# Tuning a minibinder against diphosphoinositol-polyphosphate diphosphatase

The target is diphosphoinositol-polyphosphate diphosphatase from Mesangiospermae.

Target sequence: MKLESLNLRSIVYLCPEPYPETNAEFLAKNGIKLHQFGIEGRKEPFVNIPDDKIREALKVVLDVKNQPLLIHCKRGKHRTGCVVGCLRKLQKWCLSSVFDEYQRFAAAKARSTDQRFMELFDISSLKHLTASHC

Starting binder: DPDDLYVHFVRPGRSVTIRFPRRWSERERARIFAEEVLGRRALRRMSPRDRRRALAVFARLVRMLERAAQ

All structures and binding outcomes here are computer predictions, not measurements.

## 1. Asp1Gly, His8Glu, Met64Leu

Is the binder predicted to be weaker or stronger with Asp1Gly, His8Glu and Met64Leu?

Result: Stronger, so this variant becomes the working design. On the binder's first strand, Glu8 keeps histidine's backbone pairing with target Ile71 and adds a salt bridge to target Arg88. That charge pairing plausibly helps, though the mutations are not tested separately. Leu64, on the third helix, stays against target Asn23 and Phe26, while Gly1 makes little contact.

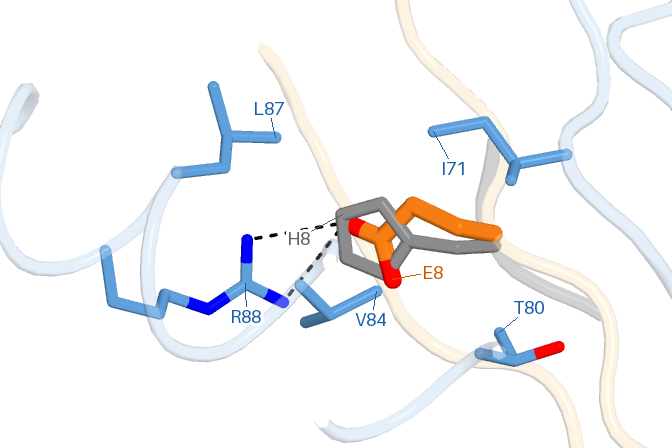
His8Glu near target Ile71, Val84 and Arg88, with the old side chain gray, the new one orange and target residues blue. Here and below, any dashes link polar atoms that lie close in one sampled model; the text follows the consensus of the predictions, so the two can differ.

## 2. Asp4Glu, Glu8Lys, Thr17Val

Is predicted binding gained or reduced with Asp4Glu, Glu8Lys and Thr17Val?

Result: Greatly reduced. Lys8 puts a positive charge beside target Arg88, probably turning attraction into repulsion. Binder loop residue 4 also loses its backbone hydrogen bond to target Gly76, while Val17 keeps threonine's contact with target Phe105.

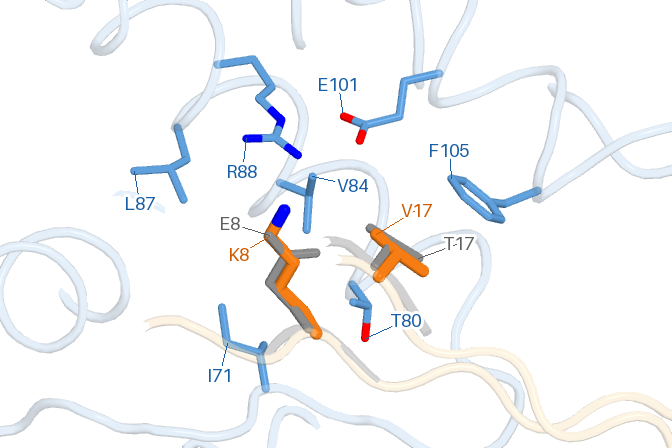
Glu8Lys and Thr17Val, with target Ile71, Arg88 and Phe105.

## 3. Asp3Leu, Ala54Pro, Val57Ala

True or false: relative to the working design, Asp3Leu, Ala54Pro and Val57Ala would favor binding.

Result: False; predicted binding is about the same, and the mutations are not kept. On the third helix, positions 54 and 57 give up contacts with target Met1, Lys2 and Leu3, and Pro54 meets target Glu4 instead. The binder's new Leu3 gains a backbone hydrogen bond to target Arg75. These exchanges may cancel or simply matter little.

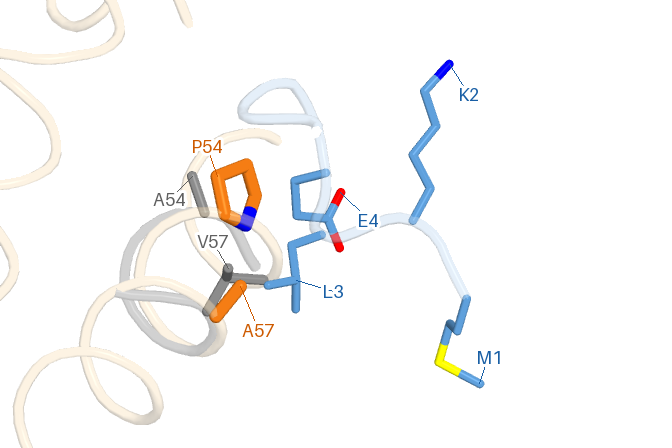
Val57Ala and Ala54Pro beside target Met1 through Glu4.

## 4. Pro2Phe, Leu61Met, Glu66Tyr

Do Pro2Phe, Leu61Met and Glu66Tyr undermine what the working design already does well?

Result: No, the variant keeps pace in the prediction, though it is not adopted. Phe2 touches target Lys109 as proline did, and Met61 trades target Leu3 for Leu6 while staying against Phe26. Tyr66 forfeits a salt bridge to target Arg75, which is either dispensable or offset by new nonpolar contacts elsewhere.

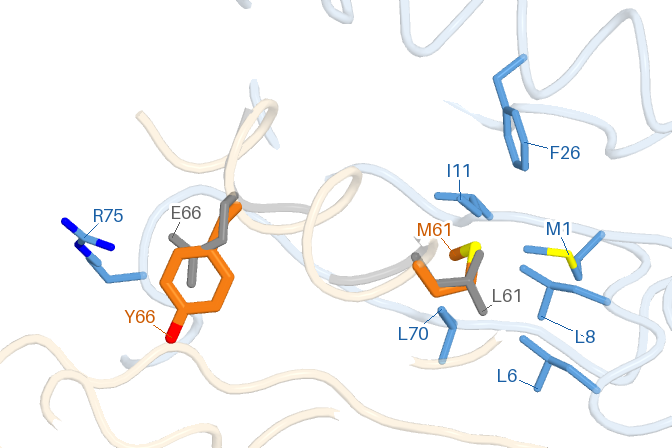
Leu61Met and Glu66Tyr, with target Leu6, Phe26 and Arg75.

## 5. Tyr6Ser, Trp24Ala, Leu61Tyr

Weaker or stronger: the binder with Tyr6Ser, Trp24Ala and Leu61Tyr?

Result: Stronger in the model, and this becomes the working design. Tyr61 leaves target Leu3 and Phe26 to rest against target Leu8 and hydrogen-bond to the backbone of target Leu6 and Leu8, something leucine's side chain cannot do. Ser6 sheds tyrosine's contacts with target Lys77 and Phe105 but bonds to the backbone of target Arg75 and Gly76. Binder position 24 has no lasting contact before or after. The new hydrogen bonds are a plausible source of the gain.

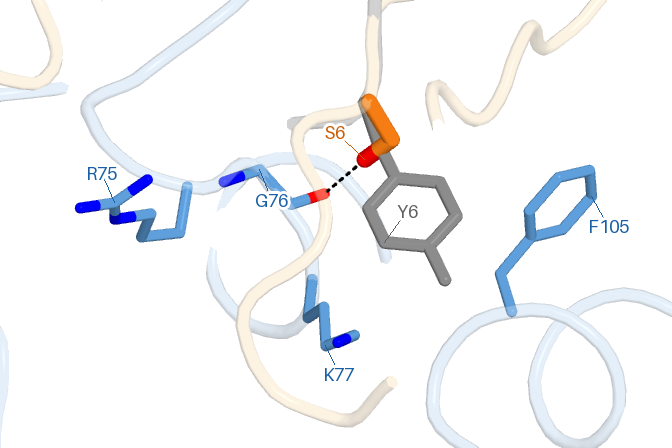
Tyr6Ser beside target Arg75, Gly76, Lys77 and Phe105.

## 6. Leu5Glu, Glu8Lys, Arg19Lys

Is binding gained or reduced with Leu5Glu, Glu8Lys and Arg19Lys?

Result: Reduced, according to the prediction. Lys8 again faces target Arg88 in place of the salt bridge. On the second strand, Lys19 shifts a hydrogen bond from the backbone of target Arg104 to that of Phe105 and lies near target Lys77. Either meeting of like charges could hurt, while binder position 5 remains peripheral.

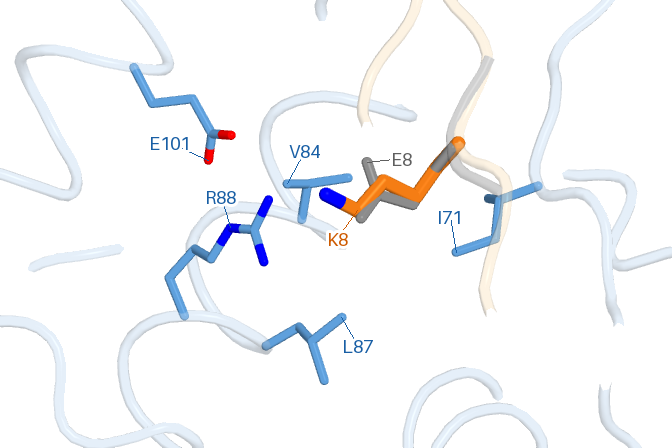
Glu8Lys among target Ile71, Val84 and Arg88.

## 7. Glu8Pro, Arg53Leu, Ala68Met

True or false: Glu8Pro, Arg53Leu and Ala68Met would improve on the working design's binding.

Result: False; they are predicted to disfavor it strongly. Pro8 retains a backbone link to target Ile71 but has no charge for target Arg88, and its missing amide hydrogen generally suits strands poorly. Leu53 mostly withdraws from target Leu3. Met68 reaches target Tyr13, Tyr19, Pro20 and His72, but the extra contact does not rescue the variant.

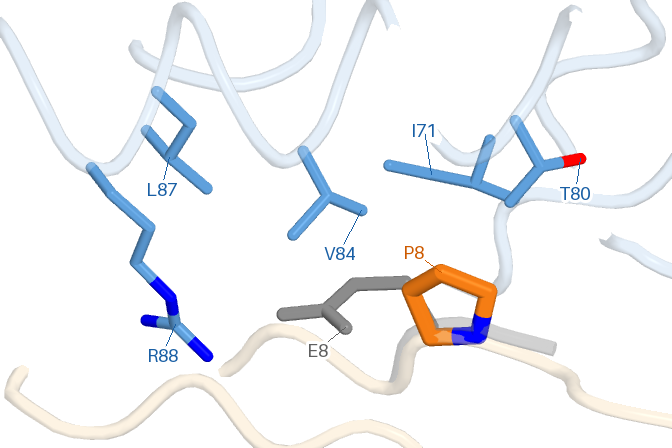
Glu8Pro with target Ile71, Thr80, Val84 and Arg88.

## 8. Gly1Tyr, Phe9Ile, Arg67Leu

Do Gly1Tyr, Phe9Ile and Arg67Leu undermine the working design's predicted hold on the target?

Result: Yes, they undermine it. The Phe9 ring spans target Leu8, Pro68 and Leu70, whereas the smaller isoleucine reaches only Leu70. Leu67 keeps target Asn23 but loses Thr22. Since Tyr1 finds no steady partner, thinner packing at binder positions 9 and 67 is the likelier cause.

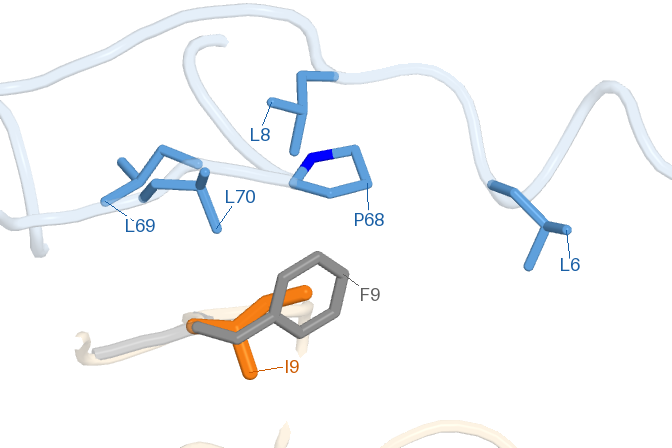
Phe9Ile facing target Leu8, Pro68 and Leu70.

## 9. Leu5Ile, Glu8Gln, Leu64Phe

Weaker or stronger: the binder carrying Leu5Ile, Glu8Gln and Leu64Phe?

Result: Much weaker, as modelled. Gln8 has nearly glutamate's shape and keeps its contacts with target Ile71 and Val84, but it is neutral. Target Arg88 loses both the salt bridge and its hydrogen bond with binder Thr17. Phe64 adds contacts with target Tyr19 and Leu27, and Ile5 stays marginal. The missing charge is a likely culprit, though the bulk of Phe64 may contribute.

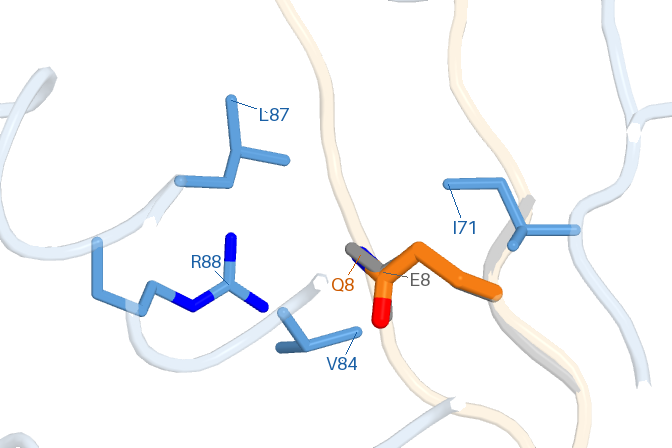
Glu8Gln near target Ile71, Val84 and Arg88.

## 10. Leu5Glu, Arg63Gln, Leu64Gln

Is computed binding gained or reduced with Leu5Glu, Arg63Gln and Leu64Gln?

Result: Reduced. Gln64 adds a side-chain hydrogen bond to target Asn23, but binder Arg67 loses its hold on target Thr22 and Asn23. A polar amide may also suit target Phe26 less well than leucine does. Binder positions 5 and 63 lose only glancing contacts.

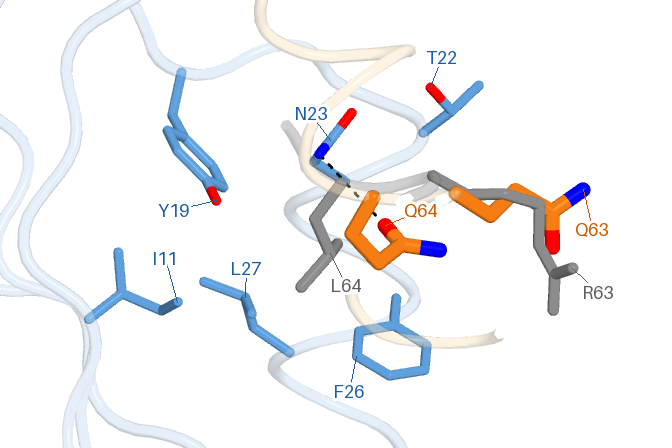
Leu64Gln and Arg63Gln opposite target Thr22, Asn23 and Phe26.

## 11. Arg11Lys, Ala68Val, Ala69Leu

True or false: relative to the working design, Arg11Lys, Ala68Val and Ala69Leu would favor binding.

Result: False; they are expected to disfavor it. Lys11 preserves the contact with target Pro68. Where the alanines only brushed the surface, binder Val68 and Leu69 now engage a target patch including Tyr13, His72, Lys74 and Arg75. Binder Arg19 loses its hydrogen bond to target Arg104, but the contacts do not clearly explain the decline.

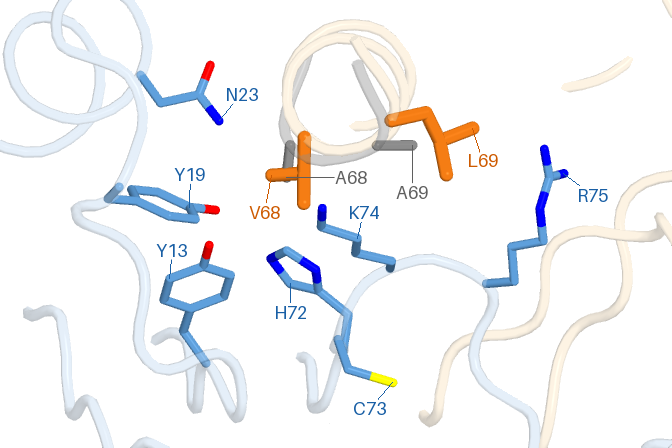
Ala68Val and Ala69Leu by target Tyr13, His72, Lys74 and Arg75.

## 12. Pro2Tyr, Ser6Tyr, Ala54Phe

Do Pro2Tyr, Ser6Tyr and Ala54Phe undercut what the working design does well?

Result: No, predicted binding keeps pace, and the working design stays as it is. Tyr6 recovers its contacts with target Lys77 and Phe105, Tyr2 reaches target Lys109, and Phe54 covers the target's N-terminal residues. Restoring Tyr6 without net cost hints that Tyr61 mattered more than Ser6 in variant 5, although the other new rings could mask a loss.

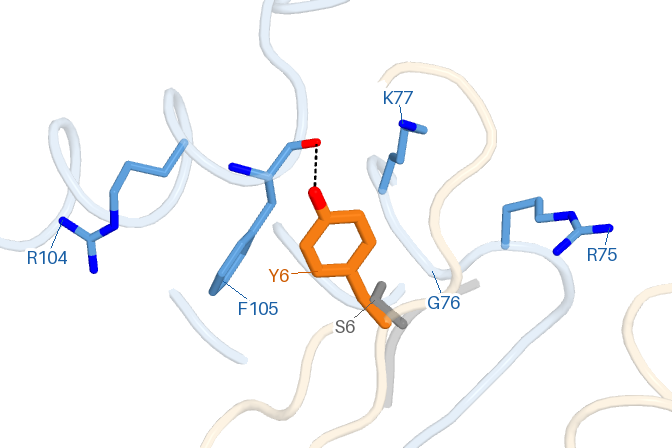
Ser6Tyr beside target Gly76, Lys77 and Phe105.

## 13. Glu8Gln, Pro12His, Tyr61Leu

Is the binder expected to be weaker or stronger with Glu8Gln, Pro12His and Tyr61Leu?

Result: Weaker. Gln8 picks up target Thr80 and Phe105 but loses the salt bridge to Arg88. Leu61 returns to target Phe26, abandoning tyrosine's hydrogen bonds. New backbone bonds from binder His12 and Gly13 to target Gln67 apparently do not make up the difference.

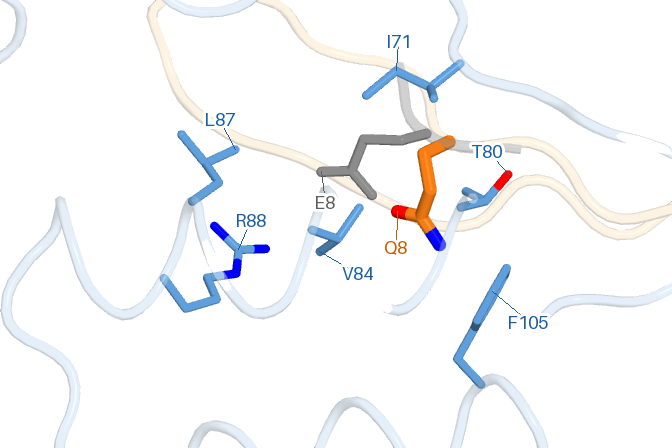
Glu8Gln with target Thr80, Arg88 and Phe105.

## 14. Glu8Leu, Arg11Asn, Leu64Arg

Is binding gained or reduced with Glu8Leu, Arg11Asn and Leu64Arg?

Result: Reduced in the model. Asn11 and Arg64 keep their predecessors' contacts, which points toward binder position 8. Leucine there still lies against target Ile71 and Val84 but cannot pair with the charge of target Arg88, so nonpolar contact alone seems insufficient.

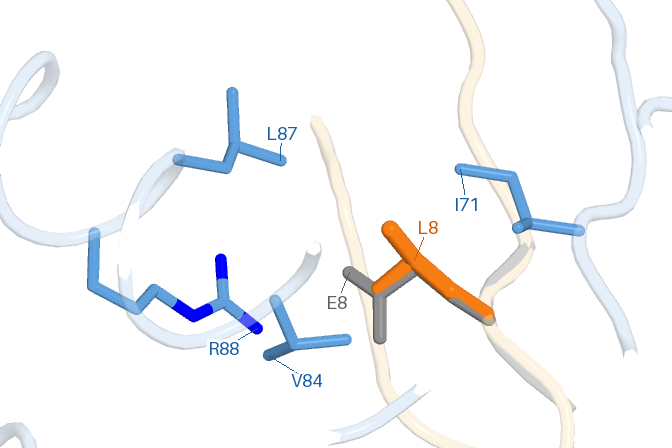
Glu8Leu among target Ile71, Val84 and Arg88.

## 15. Phe9Leu, Phe58Leu, Ala68Glu

True or false: Phe9Leu, Phe58Leu and Ala68Glu would help the working design bind.

Result: False; predicted binding falls sharply. Like isoleucine before it, Leu9 keeps target Leu70 but loses Leu8 and Pro68. Leu58 still meets target Leu6. Glu68 hydrogen-bonds to target Tyr13 but brings a charge against target Pro20, where shedding water may be costly.

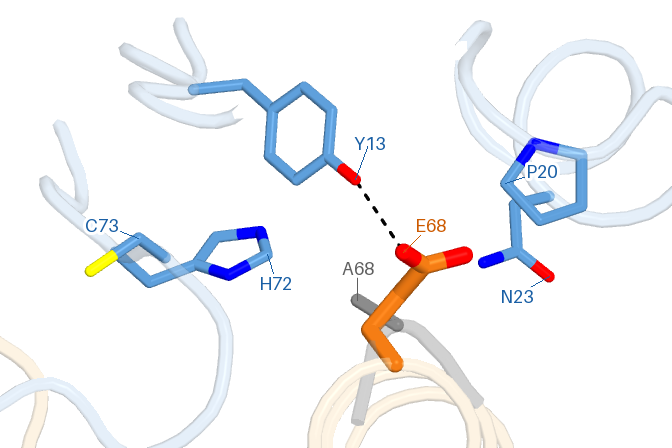
Ala68Glu near target Tyr13, Pro20 and His72.

## 16. Ile18Ala, Tyr61Ala, Arg67Ser

Do Ile18Ala, Tyr61Ala and Arg67Ser undermine the working design's modelled binding?

Result: Yes, they weaken it. Ala61 only grazes target Leu6, losing tyrosine's hydrogen bonds and its contact with target Leu8, which is probably the main cost. Ser67 replaces arginine's packing with a hydrogen bond to target Asn23. Binder position 18 has no steady target contact, so any effect there is presumably indirect.

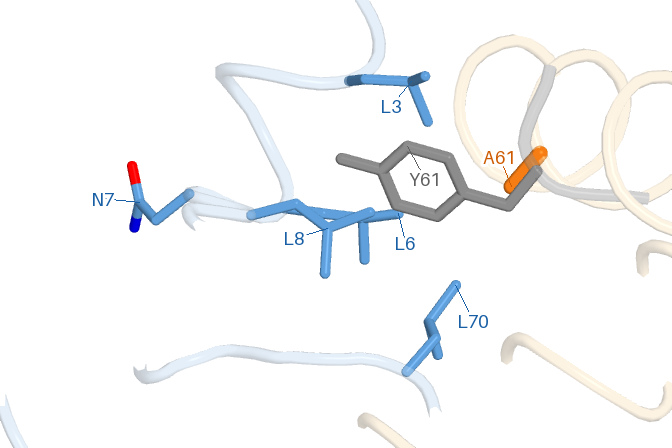
Tyr61Ala facing target Leu6, Asn7 and Leu8.

## 17. Val10His, Tyr61Leu, Leu64Tyr

Weaker or stronger: the binder with Val10His, Tyr61Leu and Leu64Tyr?

Result: Far weaker, by prediction. Val10 sits among the nonpolar target residues Val61, Leu69 and Ile71. The larger, more polar histidine trades target Ile71 for Leu87 and bonds to target Gln67, but may fit this patch badly. Leu61 again removes tyrosine's hydrogen bonds, and Tyr64 loses the backbone bond to target Asn23, so the cost may be shared.

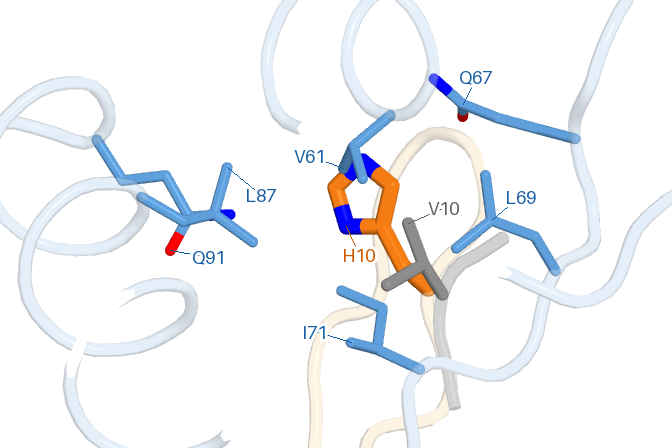
Val10His among target Val61, Gln67, Leu69, Ile71 and Leu87.

## 18. Ile18Pro, Phe33Tyr, Leu38Ala

Is predicted binding gained or reduced with Ile18Pro, Phe33Tyr and Leu38Ala?

Result: Heavily reduced. On the first helix, Ala38 loses leucine's contact with target Leu6, while Tyr33 settles more closely against target Leu70. These modest changes hardly explain so large a drop. Pro18 only skims target Phe105, but it may distort the binder's second strand.

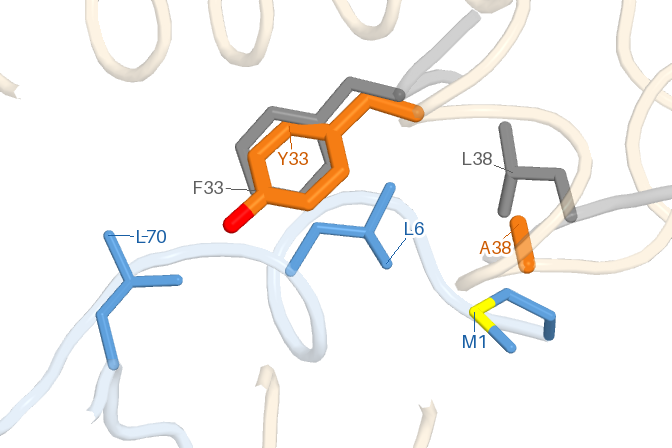
Leu38Ala and Phe33Tyr with target Met1, Leu6 and Leu70.

## 19. Pro2Glu, Glu8Phe, Arg67Tyr

True or false: compared with the working design, Pro2Glu, Glu8Phe and Arg67Tyr would favor binding.

Result: False; they strongly disfavor it in the prediction. Phe8 extends to target Leu87 and lies against Arg88, but that arginine loses its salt bridge and its bond with binder Thr17, probably a poor trade. Glu2 also drops a backbone bond to target Lys77, and Tyr67 moves from target Thr22 and Asn23 to Pro20.

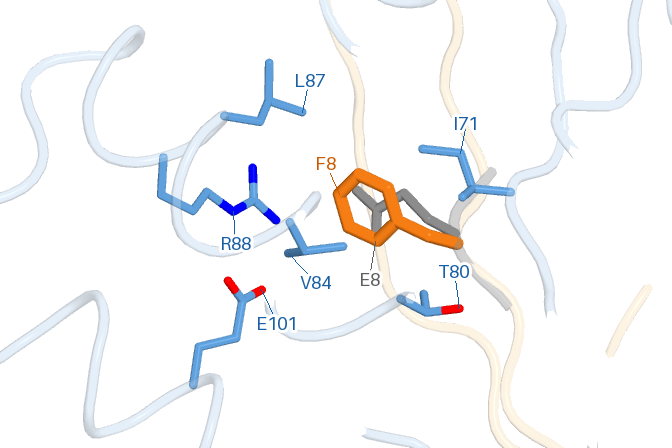
Glu8Phe beside target Val84, Leu87 and Arg88.

## What this target wants from a binder

The best design overall is variant 5, predicted to bind better than the start through a confidently modelled interface. It carries Asp1Gly, Tyr6Ser, His8Glu, Trp24Ala, Leu61Tyr and Met64Leu.

Final binder: GPDDLSVEFVRPGRSVTIRFPRRASERERARIFAEEVLGRRALRRMSPRDRRRALAVFARYVRLLERAAQ

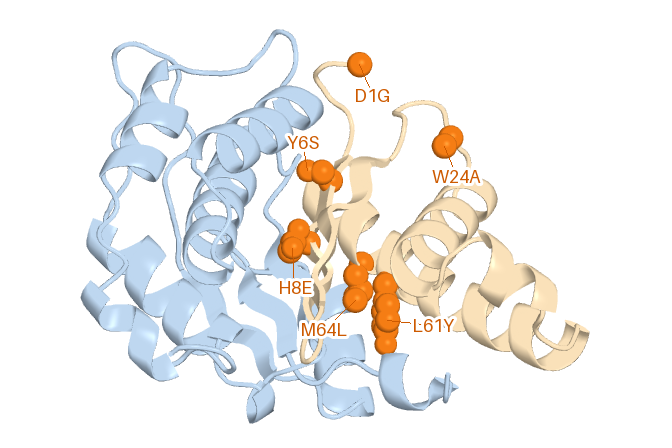
The final complex, with the target pale blue, the binder pale orange and side chains that differ from the start as orange spheres.

Because mutations always come in groups here, each position's role is an inference. The predictions favor a first strand that pairs with the target's backbone at Leu69, Ile71 and Arg75. The best-supported preference is glutamate at binder position 8, opposite target Arg88: every variant replacing it fares worse, whether with lysine, glutamine, proline, leucine or phenylalanine. Beside it, the models favor an aromatic ring at 9 and a compact nonpolar side chain at 10.

On the binder's helices, they favor tyrosine at 61 to reach the backbone of target Leu6 and Leu8. More tentatively, they favor leucine at 64 against target Phe26, leucine at 38 against target Leu6, arginine at 67 along target Thr22 and Asn23, and a small residue at 68. Binder positions 2, 3, 6, 54, 57 and 66 can change in some combinations with little net effect.

The predictions argue against positive charge beside target Arg88, proline within the binder's strands, and extra bulk at the end of its last helix, where touching more of the target does not translate into better computed binding.